Side-chain replacements in a minibinder against a LAGLIDADG homing endonuclease protein

The target is a homing endonuclease LAGLIDADG domain-containing protein from Micromonosporaceae, possibly a single domain of it.

Target sequence: MQSYGVHWPCLLPQHGPGKKHERPIVLTDWQREIVAAHPGDFVRGLFHSDGCRVANRVTVRGRAYVYPRYMFSNESADIMGLCQWALDLLGVSWRMNRRNSLSVARREAVAALDRHVGPKS

Starting binder sequence: LSFLLAFLKSLISMGELMAAIVYFQQYKNENEDEDEDEEEYREVRREIAKNLSRFMPEAVKDFLAQ

All structures and effects on binding described here are computer predictions, not measurements.

Round 1 makes the replacement A59M in the binder's fourth helix, where Ala59 rests against the target's Trp30. Predicted affinity rises, and the replacement is kept. Met59 also lies against Trp30, and its longer, flexible side chain probably covers the indole ring better than a methyl group can. Elsewhere, binder Gln25 gains a hydrogen bond to the backbone of target Val26, while binder Met18 and Glu32 lose contact with target Trp30 and Arg23, respectively.

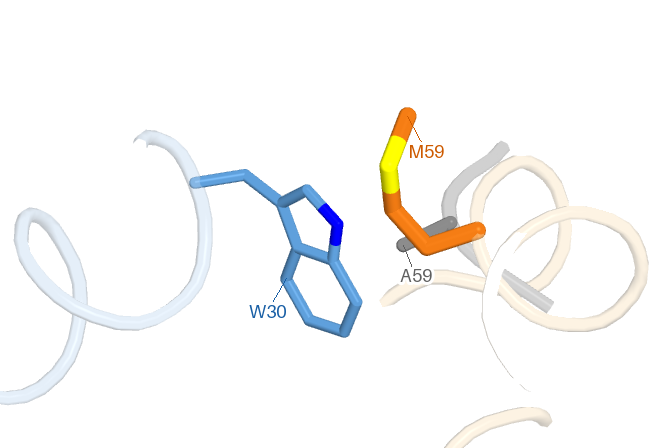
A59M beside target Trp30, with the old side chain in gray, the new one in orange and the target in blue. Each close-up shows one of several predicted models, with close polar atoms joined by dashes; the discussion ignores those that don't recur across predictions.

Round 2 tests D62H in the same helix, where binder Asp62 forms a hydrogen bond with target Trp30. Predicted affinity is about the same, so Asp62 stays. His62 only grazes Trp30, which suggests that the hydrogen bond adds little.

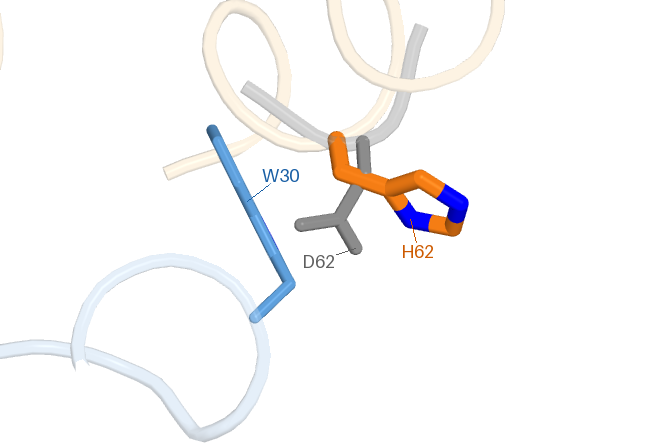
D62H with target Trp30.

Round 3 moves to the second helix with Q26W. Binder Gln26 lies against target Ile25 and Ile79 and hydrogen-bonds to target Asn74. The variant is predicted to bind about as tightly as the best design so far and is not kept. Trp26 touches both isoleucines but lacks the hydrogen bond, and binder Met14 loses contact with target Ile34. The extra nonpolar surface may merely offset these losses.

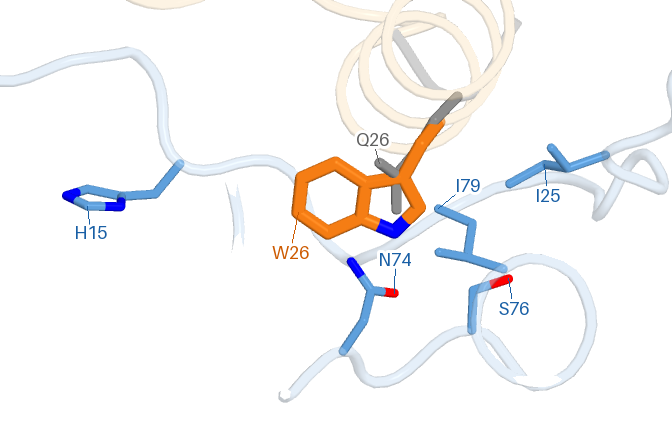
Q26W near target Ile25, Asn74 and Ile79.

In round 4, Q26L replaces the same glutamine, with its contacts to target Ile25, Ile79 and Asn74, by a smaller hydrophobic residue. Predicted affinity hardly moves, and Gln26 remains. Leu26 keeps the isoleucine contacts without bonding to Asn74, and binder Tyr23 loses a hydrogen bond to the backbone of target Leu46. Packing against the isoleucines, common to all three side chains, may be what matters here.

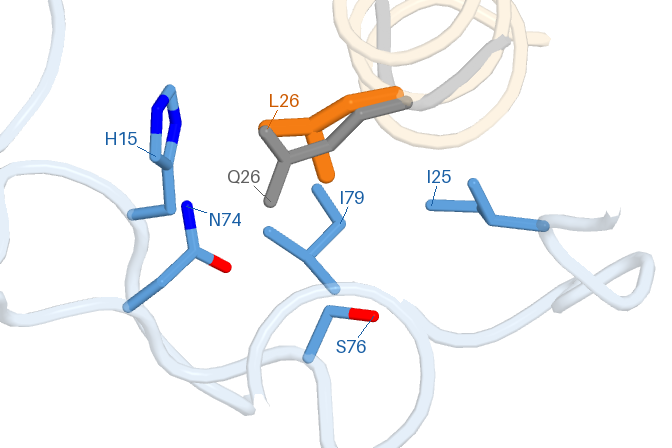
Q26L near target Ile25, Asn74 and Ile79.

Round 5 introduces E30L in the second helix, where binder Glu30 now has no lasting contact with the target. Predicted affinity is essentially unchanged, and the replacement is dropped. Leu30 finds no partner either, which probably explains why removing the charge makes no difference.

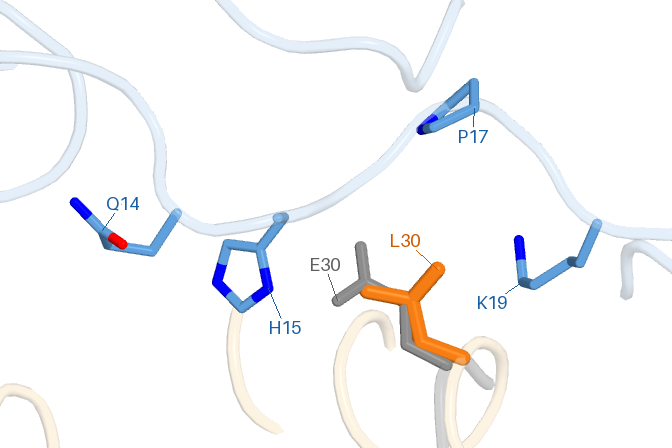
E30L with target Gln14, His15, Pro17 and Lys19.

Round 6 combines A6S, Y23K, Q25F and M56R. Binder Ala6, in the first helix, makes no persistent target contact. In the second helix, Tyr23 lies against target Leu46, Ser49 and Asp50, hydrogen-bonding to Asp50 and the Leu46 backbone, while Gln25 touches target Ile25 and bonds to the Val26 backbone. Met56, in a binder loop, rests on target Trp30 and Ile34.

This variant is predicted to bind more tightly, and all four replacements are carried forward. Lys23 contacts target Ser49 and forms a salt bridge with Asp50. Ser6 remains free, and Phe25 and Arg56 only brush target Ile25 and Ile34, respectively. Binder Gln66 gains a hydrogen bond to target Gln31, while binder Val22 loses target Leu82. The new charge pair is a plausible source of the gain, but no replacement can be credited separately.

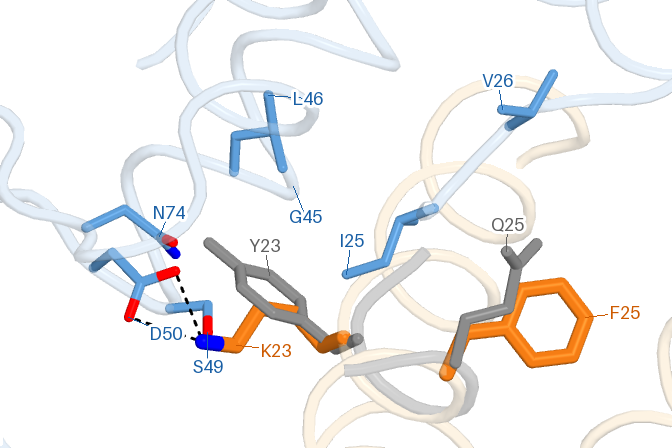
Y23K and Q25F with target Ile25, Val26, Leu46, Ser49 and Asp50.

Round 7 tests L52I in the third helix, where binder Leu52 sits against target Trp30. Predicted affinity is higher, and this becomes the best design so far. Ile52 still contacts Trp30, binder Gln66 gains a hydrogen bond to the backbone of target Val26, and binder Phe3 loses contact with target His48. Branching closer to the backbone may fit the ring better, although the contacts do not establish the cause.

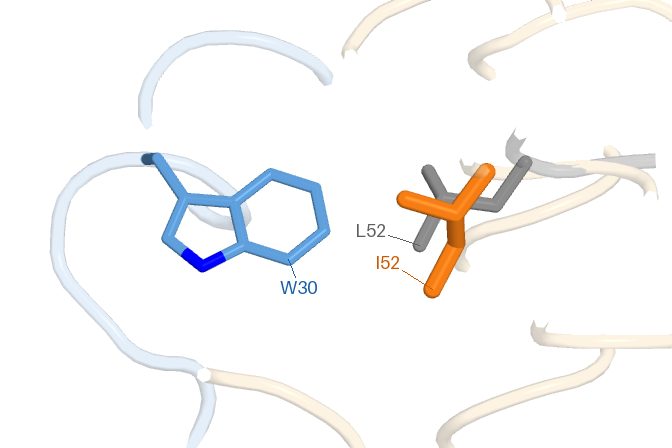
L52I beside target Trp30.

Round 8 brings together F3M, V22P, D33E and M59R. Binder Phe3, in the first helix, touches target Ser49, and Val22, in the second, nestles among target Leu27, Phe42 and Ile79. Asp33, in a binder loop, pairs with target Lys20, and Met59 lies on target Trp30. Predicted affinity falls sharply, and the set is discarded. No reliable bound arrangement emerges, so new contacts cannot be assigned. Proline may disrupt the main binding helix, and arginine puts a charge into a hydrophobic contact, but neither effect is isolated.

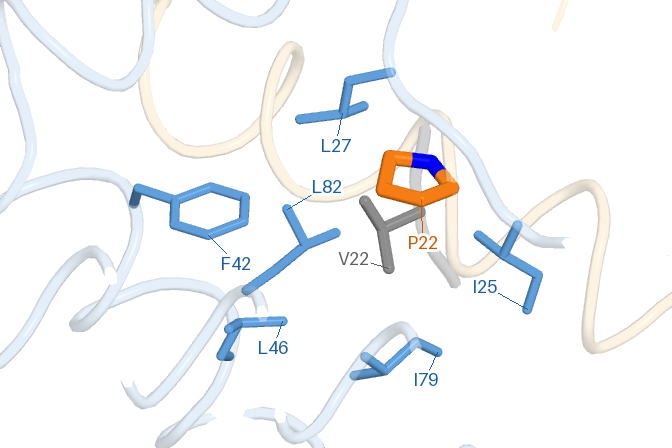
V22P, with the variant overlaid on the earlier design's pose, near target Leu27, Phe42 and Ile79.

Round 9 places G15N, V22F, K23H and Q26W along the second helix. Binder Gly15 lies just within reach of target Ile34, His38, Asp41 and Phe42. Val22 contacts target Leu27, Phe42 and Ile79, Lys23 pairs with target Asp50, and Gln26 meets target Ile25, Ile79 and Asn74. The variant is predicted to bind far more weakly and is set aside. Its position on the target is uncertain. Q26W alone was neutral earlier, so crowding at positions 15 and 22 or loss of the salt bridge seems a likelier cause.

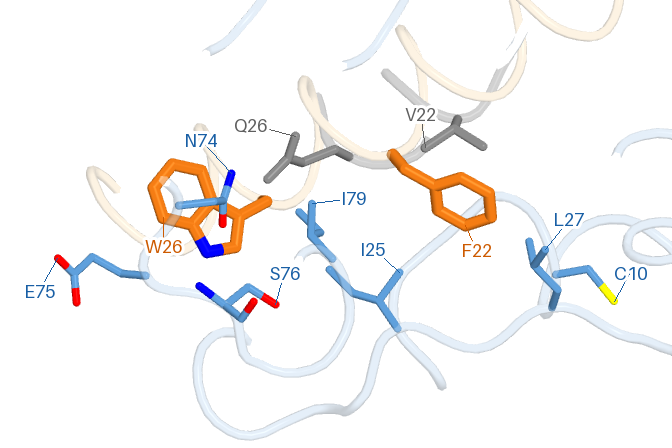
V22F and Q26W near target Ile25, Leu27, Asn74 and Ile79.

Round 10 makes M14P at the start of the second helix, where binder Met14 touches target His38. Predicted affinity stays level, and Met14 is retained. Pro14 only skims target Ile34. Binder Val22 trades target Phe42 for Ile25, and binder Phe25 and Phe55 pick up target Ile25 and Ile34, respectively. Proline is often tolerated in a helix's first turn, and these shifts may balance out.

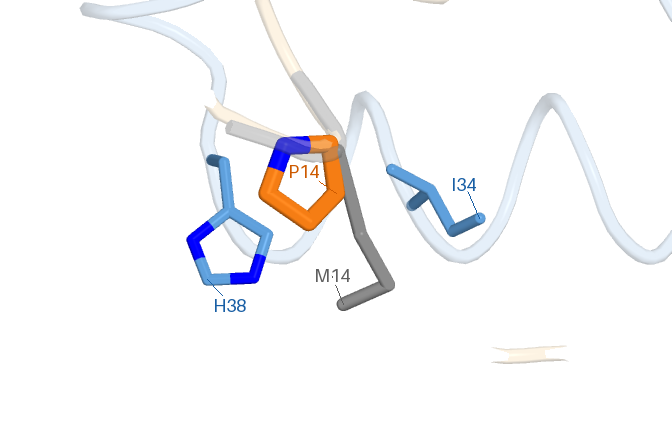
M14P with target Ile34 and His38.

Round 11 combines E16R, M18Q, E30L and I52L. In the second helix, binder Glu16 touches target Asp41 and forms a salt bridge with Arg44, Met18 contacts target Trp30, Gln31, Ile34, Val35 and Phe42, and Glu30 has no regular partner. Ile52 lies against target Trp30. Predicted affinity is much lower, and none of the replacements is kept. The complex cannot be modelled with confidence. Reversing a paired charge, placing an amide in a largely hydrophobic pocket and undoing round 7 could all contribute.

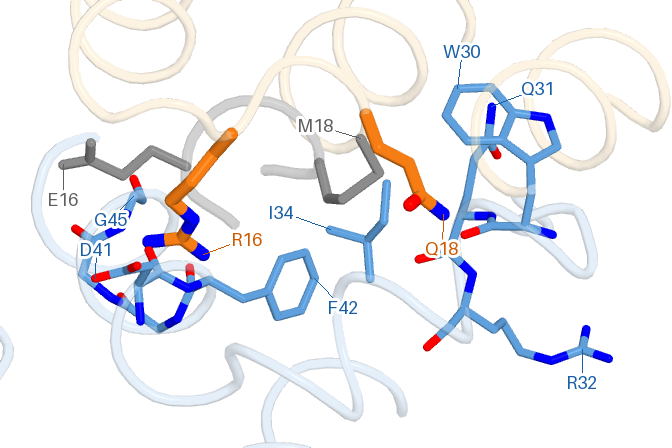
M18Q and E16R, with the variant overlaid on the earlier design's pose, near target Trp30, Ile34, Phe42 and Arg44.

Round 12 tests M18W, A19D, N29F and E32H. Binder Met18 occupies the pocket between target Trp30 and Phe42, and its neighbor Ala19 fits against target Phe42, Gly45 and Leu46. Asn29, further along the helix, bonds to the backbone of target Arg23, and Glu32, in the following loop, is in slight contact with target His21. Predicted affinity falls steeply, so the best design so far stands. There is no dependable model of the new contacts. Tryptophan may overfill the pocket and aspartate may bury an unpaired charge, though the effects cannot be separated.

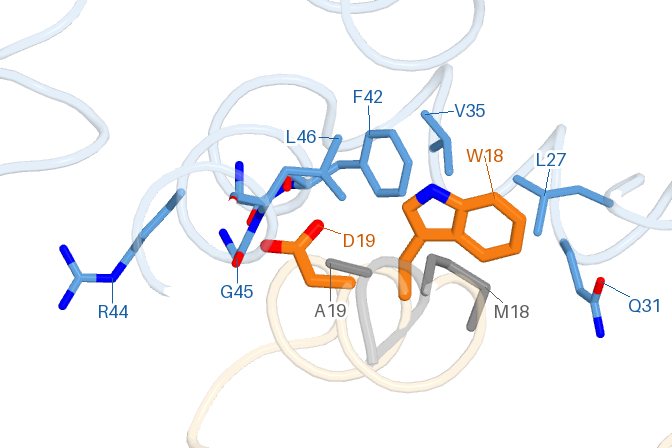
M18W and A19D, with the variant overlaid on the earlier design's pose, near target Val35, Phe42, Gly45 and Leu46.

Round 13 makes R56H in the loop where binder Arg56 now rests against target Ile34. The variant is predicted to bind more weakly, and Arg56 stays. His56 scarcely reaches Ile34, and binder Val22 shifts from target Phe42 to Ile25. A short, rigid ring probably covers Ile34 less well than a long, flexible chain.

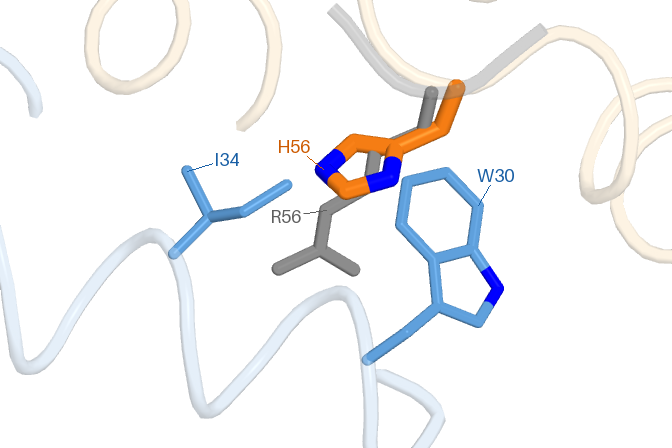
R56H with target Trp30 and Ile34.

Round 14 tries K9R in the first helix, where binder Lys9 makes no sustained target contact. Predicted affinity is much the same, and the lysine is kept. Arg9 also stays clear of the target, so the exchange presumably leaves the interface alone.

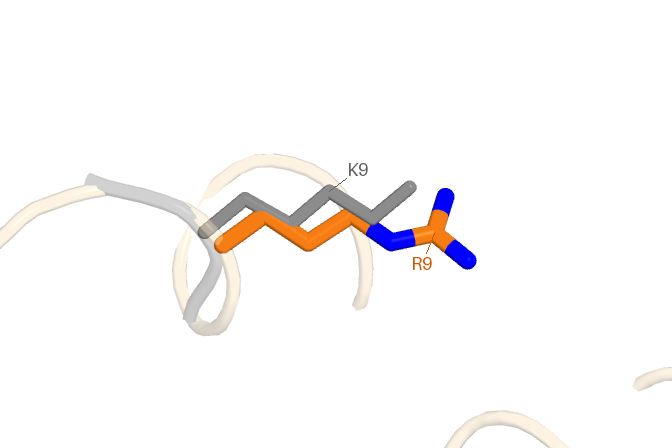
K9R, with no target residue near enough to be drawn.

Round 15 tests E16R alone, at the binder glutamate that touches target Asp41 and pairs with Arg44. Predicted affinity falls, and the replacement is dropped. Arg16 still touches Asp41 but places its positive charge near Arg44, so repulsion probably takes the place of the salt bridge. Other contacts shift too, with binder Ser13 losing its packing against Asp41. The drop is smaller than in round 11, suggesting that the other replacements there also mattered.

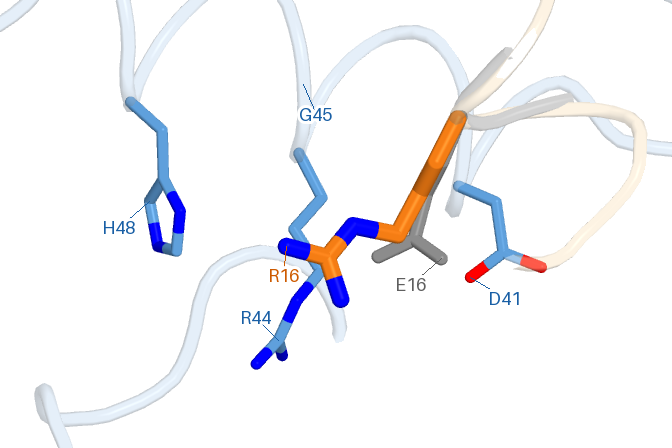
E16R with target Asp41, Arg44, Gly45 and His48.

Round 16 combines F7Y, E16Y, K23N and M59F. Binder Phe7, in the first helix, lightly touches target Gly45. Glu16 and Lys23 form salt bridges with target Arg44 and Asp50, respectively, and Met59 lies on target Trp30. Predicted affinity is far lower, and the set is not adopted. Tyr7 rests on target Gly45, and Tyr16 contacts target Arg44 and Gly45 and hydrogen-bonds to His48. Asn23 bonds to target Ser49, Phe59 stays on Trp30, and binder Gln66 loses its bond to the target's Val26 backbone. The new contacts seem not to make up for losing both salt bridges, though no single replacement can be blamed.

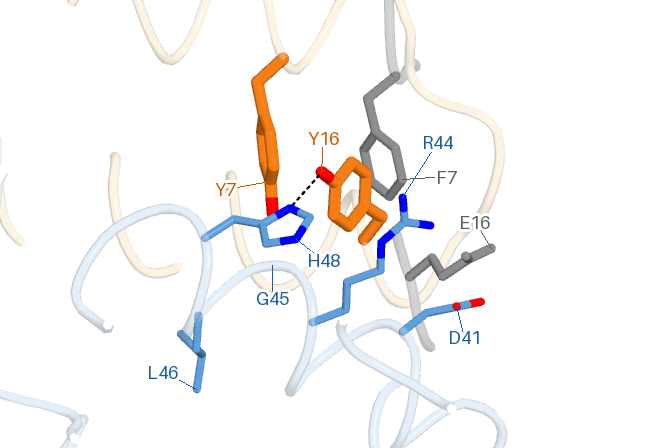
E16Y and F7Y with target Asp41, Arg44, Gly45 and His48.

The best design overall comes from round 7 and carries A6S, Y23K, Q25F, L52I, M56R and A59M. It is predicted to bind much more tightly than the starting design, with a confidently modelled interface.

Final binder sequence: LSFLLSFLKSLISMGELMAAIVKFFQYKNENEDEDEDEEEYREVRREIAKNISRFRPEMVKDFLAQ

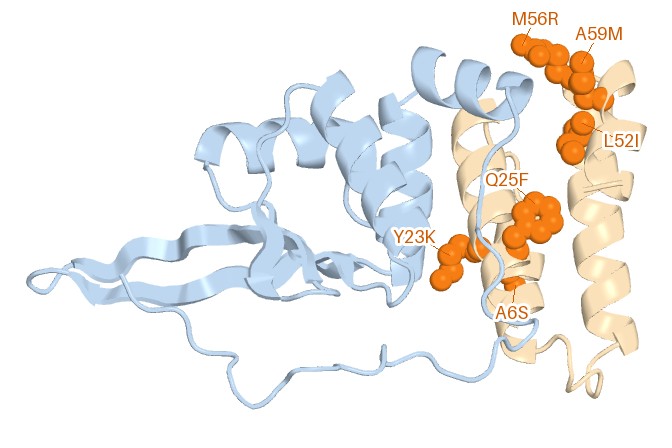
The whole final complex, with the target in pale blue, the binder in pale orange and the changed side chains as orange spheres.

Against this target, the predictions favor an unbroken second helix whose Met18, Ala19 and Val22 fit the hydrophobic surface around target Ile34, Phe42, Leu46 and Ile79. Variants with bulky, polar or proline residues at these positions fare very poorly, although each carries other replacements too. Beside this core, the predictions favor an acidic residue at binder position 16, opposite target Arg44, where a positive charge is best avoided. Lysine at position 23, opposite target Asp50, also appears favorable, though it is never tested alone.

Around target Trp30, the preferred binder residues are hydrophobic, with isoleucine at position 52 and methionine at 59, while target Ile34 is better served by arginine than histidine at 56. Binder position 26 accepts glutamine, leucine or tryptophan against target Ile25 and Ile79, and the single replacements tried at binder positions 9, 14, 30 and 62 make little predicted difference.